Recognition of a Streptomyces CdiA-CT RNase A domain by an antibody Fv

The target was a bacterial protein from Streptomyces containing a CdiA-CT RNase A domain, and the sequence used may cover only part of the protein.

Target: MRTRLRDDSSASSASSFKDLTSAQRFTQAALDDVDNADRIEKWIERVERRKQNNPGWDPNNSKIQPPIELSFNDVTGSTISGTDYAQNGDRAQASDTHKVRVVLRYRDGLNPPFTVVTSMPVN

Starting Fv: VH: EVQLAESGGGLVQPGGSLRLSCAASGFTFSPNTMHWVRQVTGNGLEWVSTILRYAWISYSDSVKGRFTVSRENAKNALFLQINGLRAGDTAVYYCARLIRIKGYYGFLWGRGTLVTVSS VL: DIQMTQSPSSLSASLGDRVTITCRASQTISSRFNWYQQKPGKAPKLLIYGASNLHIGVPSRFSGSGSGTDFTLTISSLQPEDFATYYCQQISKVDTITFGQGTRLEIK

Backbone model:
Amino acid sequence: MRTRLRDDSSASSASSFKDLTSAQRFTQAALDDVDNADRIEKWIERVERRKQNNPGWDPNNSKIQPPIELSFNDVTGSTISGTDYAQNGDRAQASDTHKVRVVLRYRDGLNPPFTVVTSMPVN
Amino acid sequence: EVQLAESGGGLVQPGGSLRLSCAASGFTFSPNTMHWVRQVTGNGLEWVSTILRYAWISYSDSVKGRFTVSRENAKNALFLQINGLRAGDTAVYYCARLIRIKGYYGFLWGRGTLVTVSS
Amino acid sequence: DIQMTQSPSSLSASLGDRVTITCRASQTISSRFNWYQQKPGKAPKLLIYGASNLHIGVPSRFSGSGSGTDFTLTISSLQPEDFATYYCQQISKVDTITFGQGTRLEIK
């Protein structure tokens, strides 16, 4: 049985996934990557150690830093640069993205004890 | 020296159950991702299950719903409850530790325990 | 699912021979690719990690190469202790780990 995370991630005004199914697929792939999974486990261990050593500290202020990223051969979505939009307005051109960026926040009491705050395709 | 020692294998009838254990020594167990892998006699290696420290558990499709992995970090122990056993589950069962080497990953294996499902 | 296909399934060779074993992935994978050696009655031992890096204590006659879908293990001068079964492994995700079916290397 796989642990699956679900999130209401919508792309920011600068980038977007094709659809919700793609967002879920690429986000899950990024979390399942062996390097990223190792980083997530170590981050959780650090937060839980601090919580144990500092009663009254709120662990839910913790986000993994830097955010989780993964690059793909497949197109993950599209983006319009802020510079191109500022210069060209409606004529700014979207470009394909091949990476995803995921922001995780610690959530005490959940299993696993975090949620996806943001997931977006990036360059 | 790092050691993993499996136990709990044996002879069992179809439909039966066993509980496999893996005792770890020589390393800090709790932050390590652990795996179960099996090997049918004369055949290849098949991944069975992965368990991370914090409830990230996955199973191969061949064992989902029948096998349950768990760990007791305070006791440096990994477990595999294997239920509804079939002839195809006859194998040597290995536990394995995921190790990180210069940004890459590999398995370090235990010695294995034999499960035989009699026909 | 990423399938790993090894060639050959078995191989007979003489001492001092150069031996090449190949492994093909069903899709492009990263360098999260390993080779293991397994002798009868023993657990597998890590031989090569990251496609081309020798694990501690592995003799320099072993080498690994490849990327993408095609990977190769080479033994440059076969020694008596090298008769074993060799397995490739991909480990890109913690929940999708696959092994090749193995190559048995026997003395001619």

The site lay along a largely helical stretch from Leu31 to Glu48, with Asn73 and residues Asn111 to Phe114 nearby. Antibody residues are marked HC (heavy chain) or LC (light chain) and numbered sequentially along each chain; unmarked residues belong to the target. All structures and binding effects described here were computed, and none was measured experimentally.

Each mutant was built on and compared with the template, the best design up to that point. The first template was the starting Fv, which had no reliable modelled position on the target.

1. HC Tyr54→Arg changed a CDR-H2 residue whose contacts could not yet be assigned. Predicted binding stayed about the same, and the template was retained. The added positive charge left the placement of the Fv as uncertain as before.

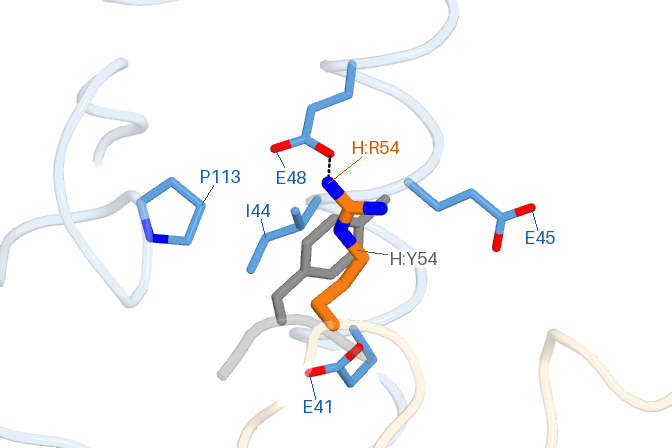
HC Tyr54→Arg with target Glu41, Ile44, Glu45 and Glu48, showing the old side chain in gray, the new one in orange and target residues in blue. The close-ups each come from a single predicted structure, whose polar contacts are dashed; the text goes by what most predictions agree on, which may be fewer bonds.

2. LC Arg32→Glu + LC Ile91→Gln + LC Val94→Gly altered one residue in CDR-L1 and two in CDR-L3, none with established contacts. The mutant was predicted to bind worse and was dropped. It too lacked a dependable pose, so contacts could not explain the loss, nor could any one mutation be blamed.

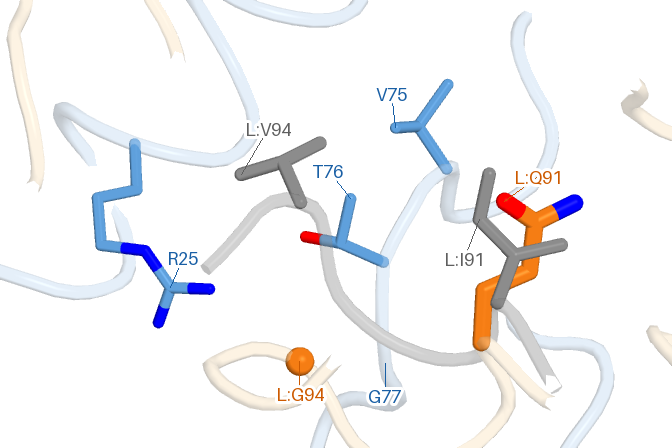
LC Val94→Gly and LC Ile91→Gln, with the old binder laid onto the new pose and target Arg25, Val75, Thr76 and Gly77 drawn.

3. HC Pro31→Asn replaced a CDR-H1 proline that had no known partner. The prediction showed essentially no change in binding, and the starting Fv remained the template. Freeing the backbone at this position did not yield a defined complex.

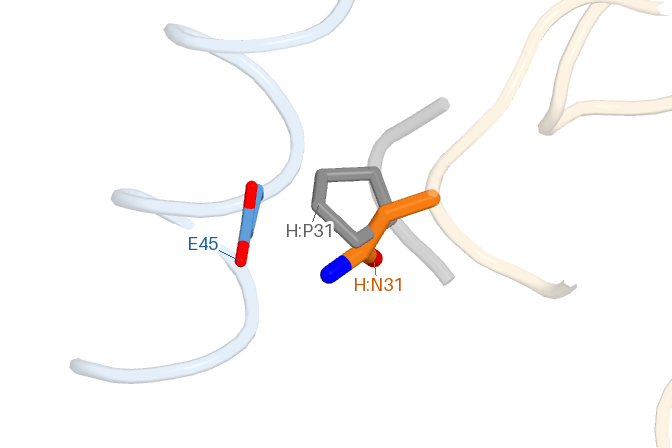
HC Pro31→Asn with target Glu45.

4. HC Leu52→Gly removed a CDR-H2 side chain, again without assignable contacts. This mutant was predicted to bind far better and became the template. A well-defined complex emerged, although HC Gly52 itself only grazed Glu41. Extra room or flexibility may have helped the loop settle, but so faint a contact did not explain the gain.

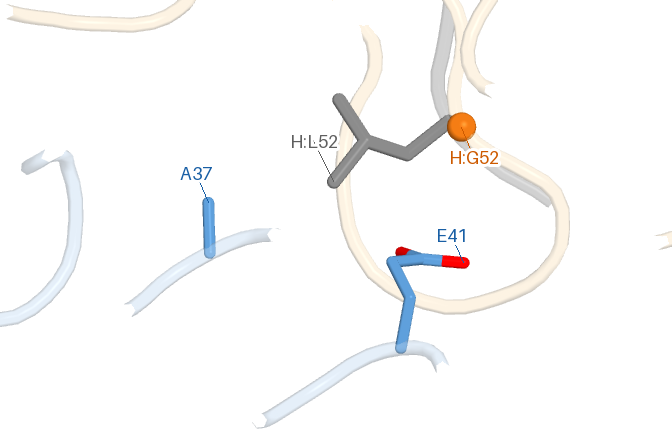
HC Leu52→Gly with target Ala37 and Glu41.

5. HC Gly52→Leu + LC Ser92→Thr + LC Lys93→Gly restored the leucine and changed CDR-L3. In the template, HC Gly52 brushed Glu41, LC Ser92 shared a main-chain hydrogen bond with Val34, and LC Lys93 lay against Asp32. Predicted binding was better, and all three mutations were carried forward. HC Leu52 now rested on Glu41, LC Thr92 kept the main-chain bond, and LC Gly93 lightly touched Asp32, Asp33 and Val34. HC Arg53 gained a salt bridge to Glu45, while LC Arg32 took over the one to Asp35 from HC Arg100, which ended up near the like-charged Lys42. Credit could not be divided among the mutations, but glycine at HC 52 was evidently unnecessary with this CDR-L3.

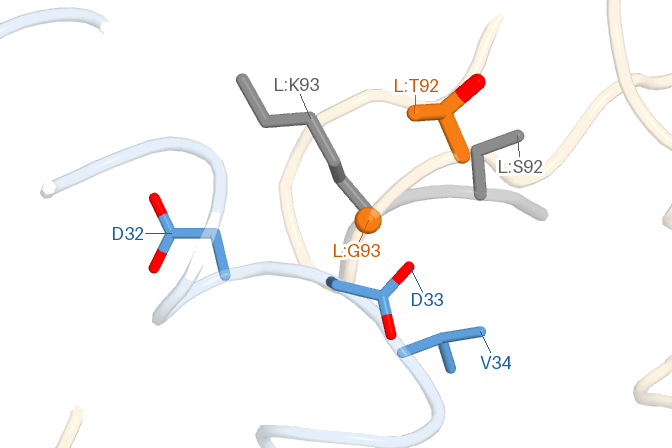
LC Lys93→Gly and LC Ser92→Thr with target Asp32, Asp33 and Val34.

6. LC Arg32→Trp exchanged a residue that formed salt bridges with Asp33 and Asp35 and leaned on Val34. The mutant was predicted to bind far worse and was discarded. The Fv no longer had a credible pose, probably because a bulky, neutral indole could not replace a flexible cation between the aspartates.

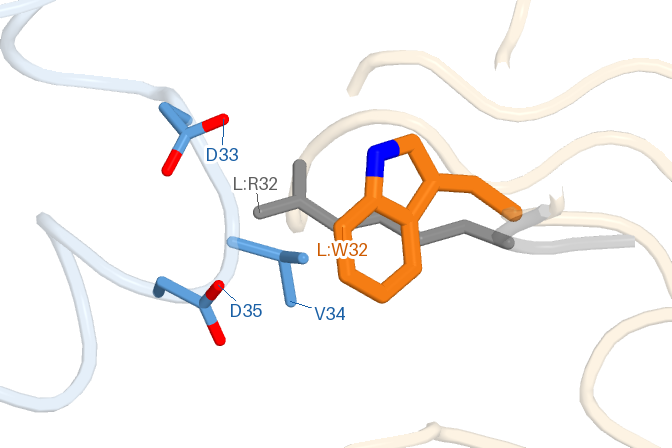
LC Arg32→Trp laid onto the earlier design's pose, with target Asp33, Val34 and Asp35.

7. HC Leu52→Met + HC Tyr54→Gln + LC Gly93→Asn involved both chains. HC Leu52 had rested on Glu41; HC Tyr54 had covered Glu41, Ile44 and Glu45 and hydrogen-bonded to Glu41 through its backbone; LC Gly93 had skimmed Asp32 to Val34. Binding was predicted to be far worse, so the template stood. No reliable complex remained. Losing the aromatic surface or crowding CDR-L3 were plausible causes, but the mutations were not tested separately.

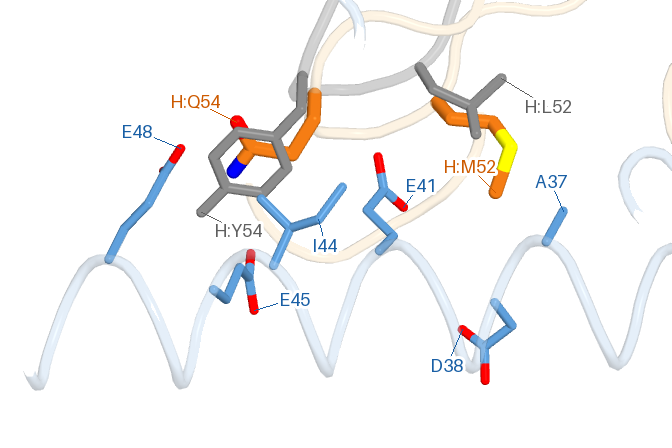
HC Tyr54→Gln and HC Leu52→Met with target Ala37, Asp38, Glu41, Ile44, Glu45 and Glu48.

8. LC Val94→Ala shortened a residue that packed against Val34 and made a main-chain hydrogen bond with Asp32. Predicted binding became far worse, and the mutation was rejected. The pose turned uncertain even though alanine can form the same backbone bond. The branched side chain therefore seemed important, for hydrophobic packing, loop shape or both.

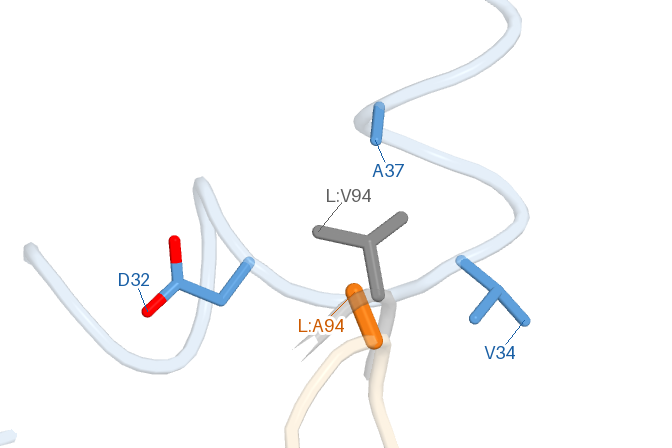
LC Val94→Ala with target Asp32, Val34 and Ala37.

9. HC Leu52→Lys placed a positive charge where leucine had lain against Glu41. The mutant was predicted to bind far worse and was not kept. The lysine formed a salt bridge with Asp32 rather than Glu41. HC Arg53 and HC Tyr54 lost their backbone bonds to Glu41, and the tyrosine moved from Glu45 toward Pro112 and Pro113. The new ion pair apparently came at the cost of displacing CDR-H2.

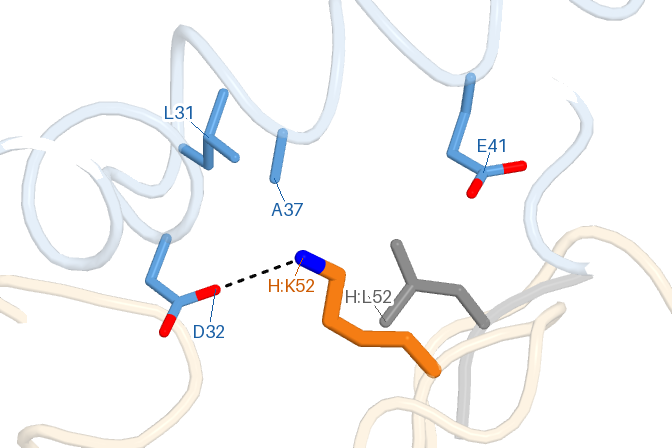
HC Leu52→Lys with target Leu31, Asp32, Ala37 and Glu41.

10. LC Asp95→Thr replaced a CDR-L3 carboxylate pressed against the like-charged Asp32. This mutant was predicted to bind better and took over as the template. LC Thr95 hydrogen-bonded to Asp32 through both backbone and side chain, and LC Thr96 also bonded to it, while HC Trp56 lost its packing there. Trading electrostatic repulsion for hydrogen bonding was the likely benefit.

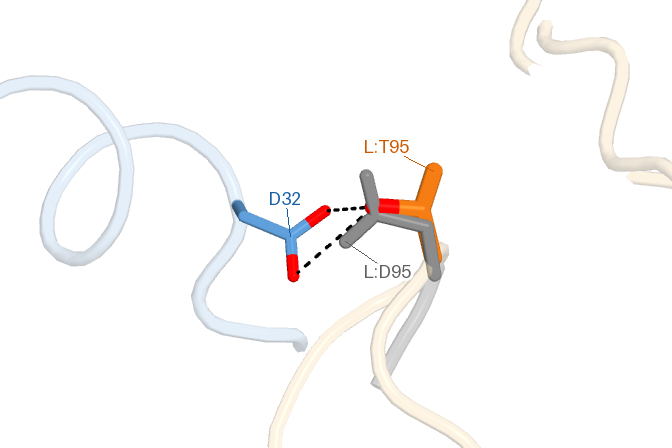
LC Asp95→Thr with target Asp32.

11. LC Thr96→Leu removed the neighboring hydroxyl, which had been hydrogen-bonded to Asp32. Predicted binding was about unchanged, and the template kept its threonine. The leucine made only marginal contact with Asp32, suggesting that the lost bond had contributed little.

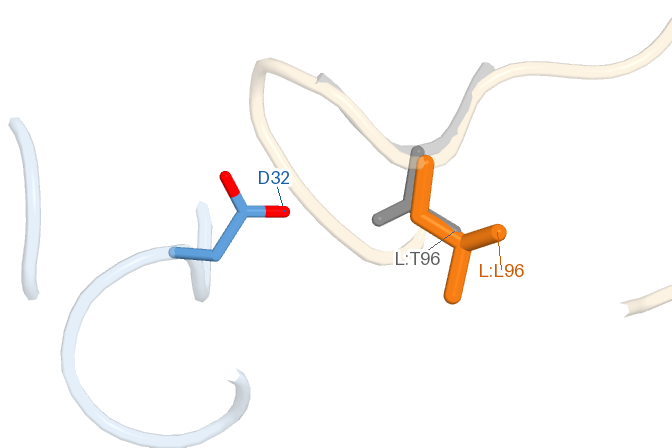
LC Thr96→Leu with target Asp32.

12. LC Gly93→Glu added an acidic side chain where glycine had just reached Asp32, Asp33 and Val34. The mutant was predicted to bind worse and was set aside. The glutamate sat against Asp32, which lost hydrogen bonds from LC Thr95 and LC Thr96 and engaged HC Trp56 instead. The HC Arg53 bridge to Glu45 also disappeared. Charge repulsion, perhaps with added bulk, probably disturbed the fit.

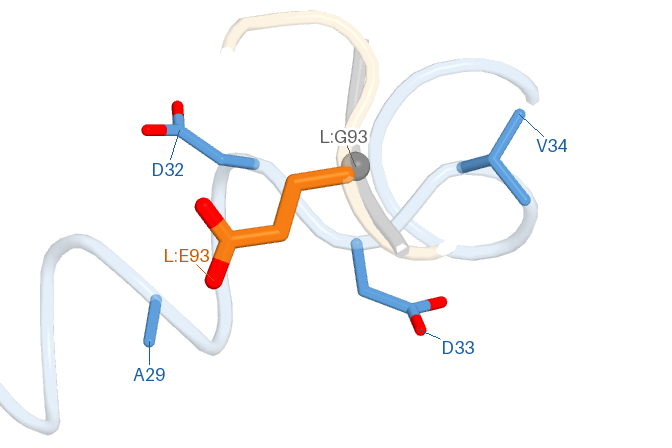
LC Gly93→Glu with target Ala29, Asp32, Asp33 and Val34.

13. LC Thr95→Pro substituted the residue whose backbone and hydroxyl both bonded to Asp32. Far worse binding was predicted, and threonine was retained. Proline merely packed against Asp32, and the LC Thr96 bond was lost too. With neither an amide hydrogen nor a hydroxyl, proline could not donate hydrogen bonds, and its ring may also have strained the loop.

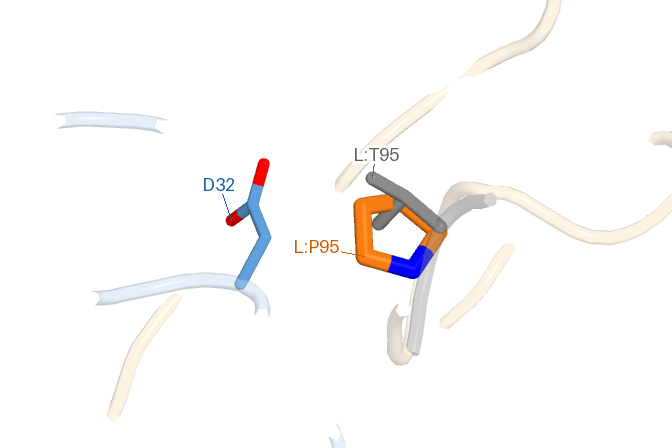
LC Thr95→Pro with target Asp32.

14. HC Leu52→Tyr enlarged the side chain resting on Glu41. The mutant was predicted to bind worse, leaving the template in place. The ring contacted both Ala37 and Glu41, but LC Val94 lost its packing on Ala37 and HC Arg53 its salt bridge to Glu45. Tyrosine seemed to win its extra contact by crowding out its neighbors.

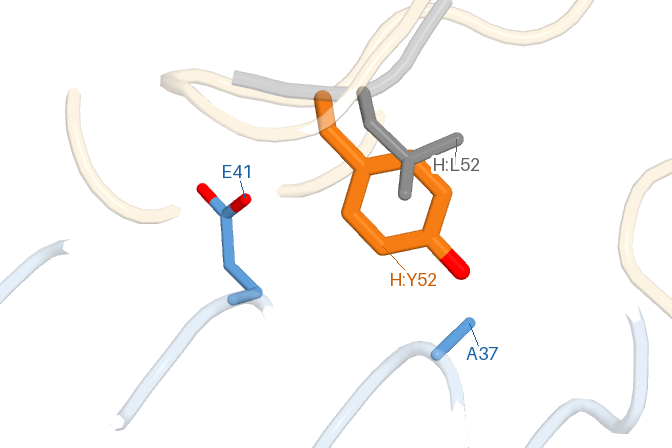
HC Leu52→Tyr with target Ala37 and Glu41.

15. HC Tyr105→Phe + LC Thr28→Ala + LC Thr95→Ala removed a hydroxyl at each position. HC Tyr105, in CDR-H3, had packed on Val34 and Asp35 and hydrogen-bonded to Asp35; LC Thr28 had brushed Asn73; LC Thr95 had bonded to Asp32. Predicted binding was worse, and the mutant was not adopted. The phenylalanine packed on Val34, Asp35 and Asp38 without the hydrogen bond, LC Ala28 grazed Val75 and Thr76, and LC Ala95 left Asp32 and only grazed Arg2. LC Thr96 also let go of Asp32, and HC Arg100 replaced LC Arg32 at Asp35. Lost polar contacts were a reasonable explanation, though no mutation could be singled out.

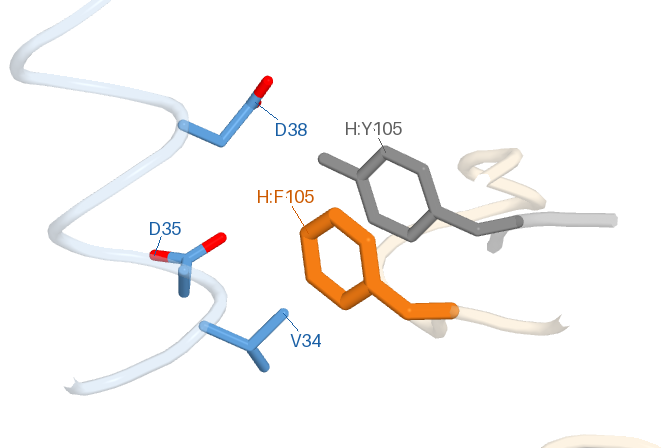
HC Tyr105→Phe with target Val34, Asp35 and Asp38.

The best design overall was mutant 10, which had a confidently modelled interface and was predicted to bind far better than the starting Fv. Its heavy chain was the original one, and it differed only by LC Ser92→Thr + LC Lys93→Gly + LC Asp95→Thr.

Final Fv: VH: EVQLAESGGGLVQPGGSLRLSCAASGFTFSPNTMHWVRQVTGNGLEWVSTILRYAWISYSDSVKGRFTVSRENAKNALFLQINGLRAGDTAVYYCARLIRIKGYYGFLWGRGTLVTVSS VL: DIQMTQSPSSLSASLGDRVTITCRASQTISSRFNWYQQKPGKAPKLLIYGASNLHIGVPSRFSGSGSGTDFTLTISSLQPEDFATYYCQQITGVTTITFGQGTRLEIK

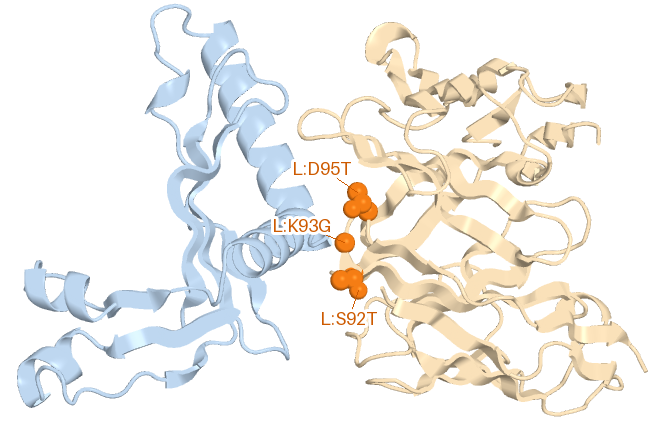
The whole final complex, with the target in pale blue, the binder in pale orange and the side chains that differ from the start as orange spheres.

The predictions favored a binder that met the acidic Asp32 to Asp35 segment with hydrogen-bond donors and a well-placed cation while covering Val34. That meant arginine at LC 32 for Asp33 and Asp35, threonine at LC 95 for Asp32, and branched valine at LC 94 against Val34 and Ala37. The backbones of LC Thr92 and LC Val94 paired with the target's main chain, with glycine between them. LC Ile91 and HC Tyr105 also covered Val34, while LC 96 tolerated the loss of its hydroxyl.

Farther along the helix, the favored arrangement had the backbone of HC 53 to 55 bonded to Glu41, beside a medium-sized nonpolar leucine at HC 52. HC Arg53 paired with Glu45, HC Tyr54 lay across Glu41, Ile44, Glu45 and Glu48, and HC Trp56 filled the hydrophobic patch of Leu31, Ala37, Ile40 and Phe114, although these roles rested mainly on modelled contacts. The predictions argued against acidic residues at LC 93 or LC 95, proline at LC 95, alanine at LC 94, tryptophan at LC 32, and lysine or tyrosine at HC 52. Even on this acidic surface, a new salt bridge was not favored when it came with the loss of backbone hydrogen bonds.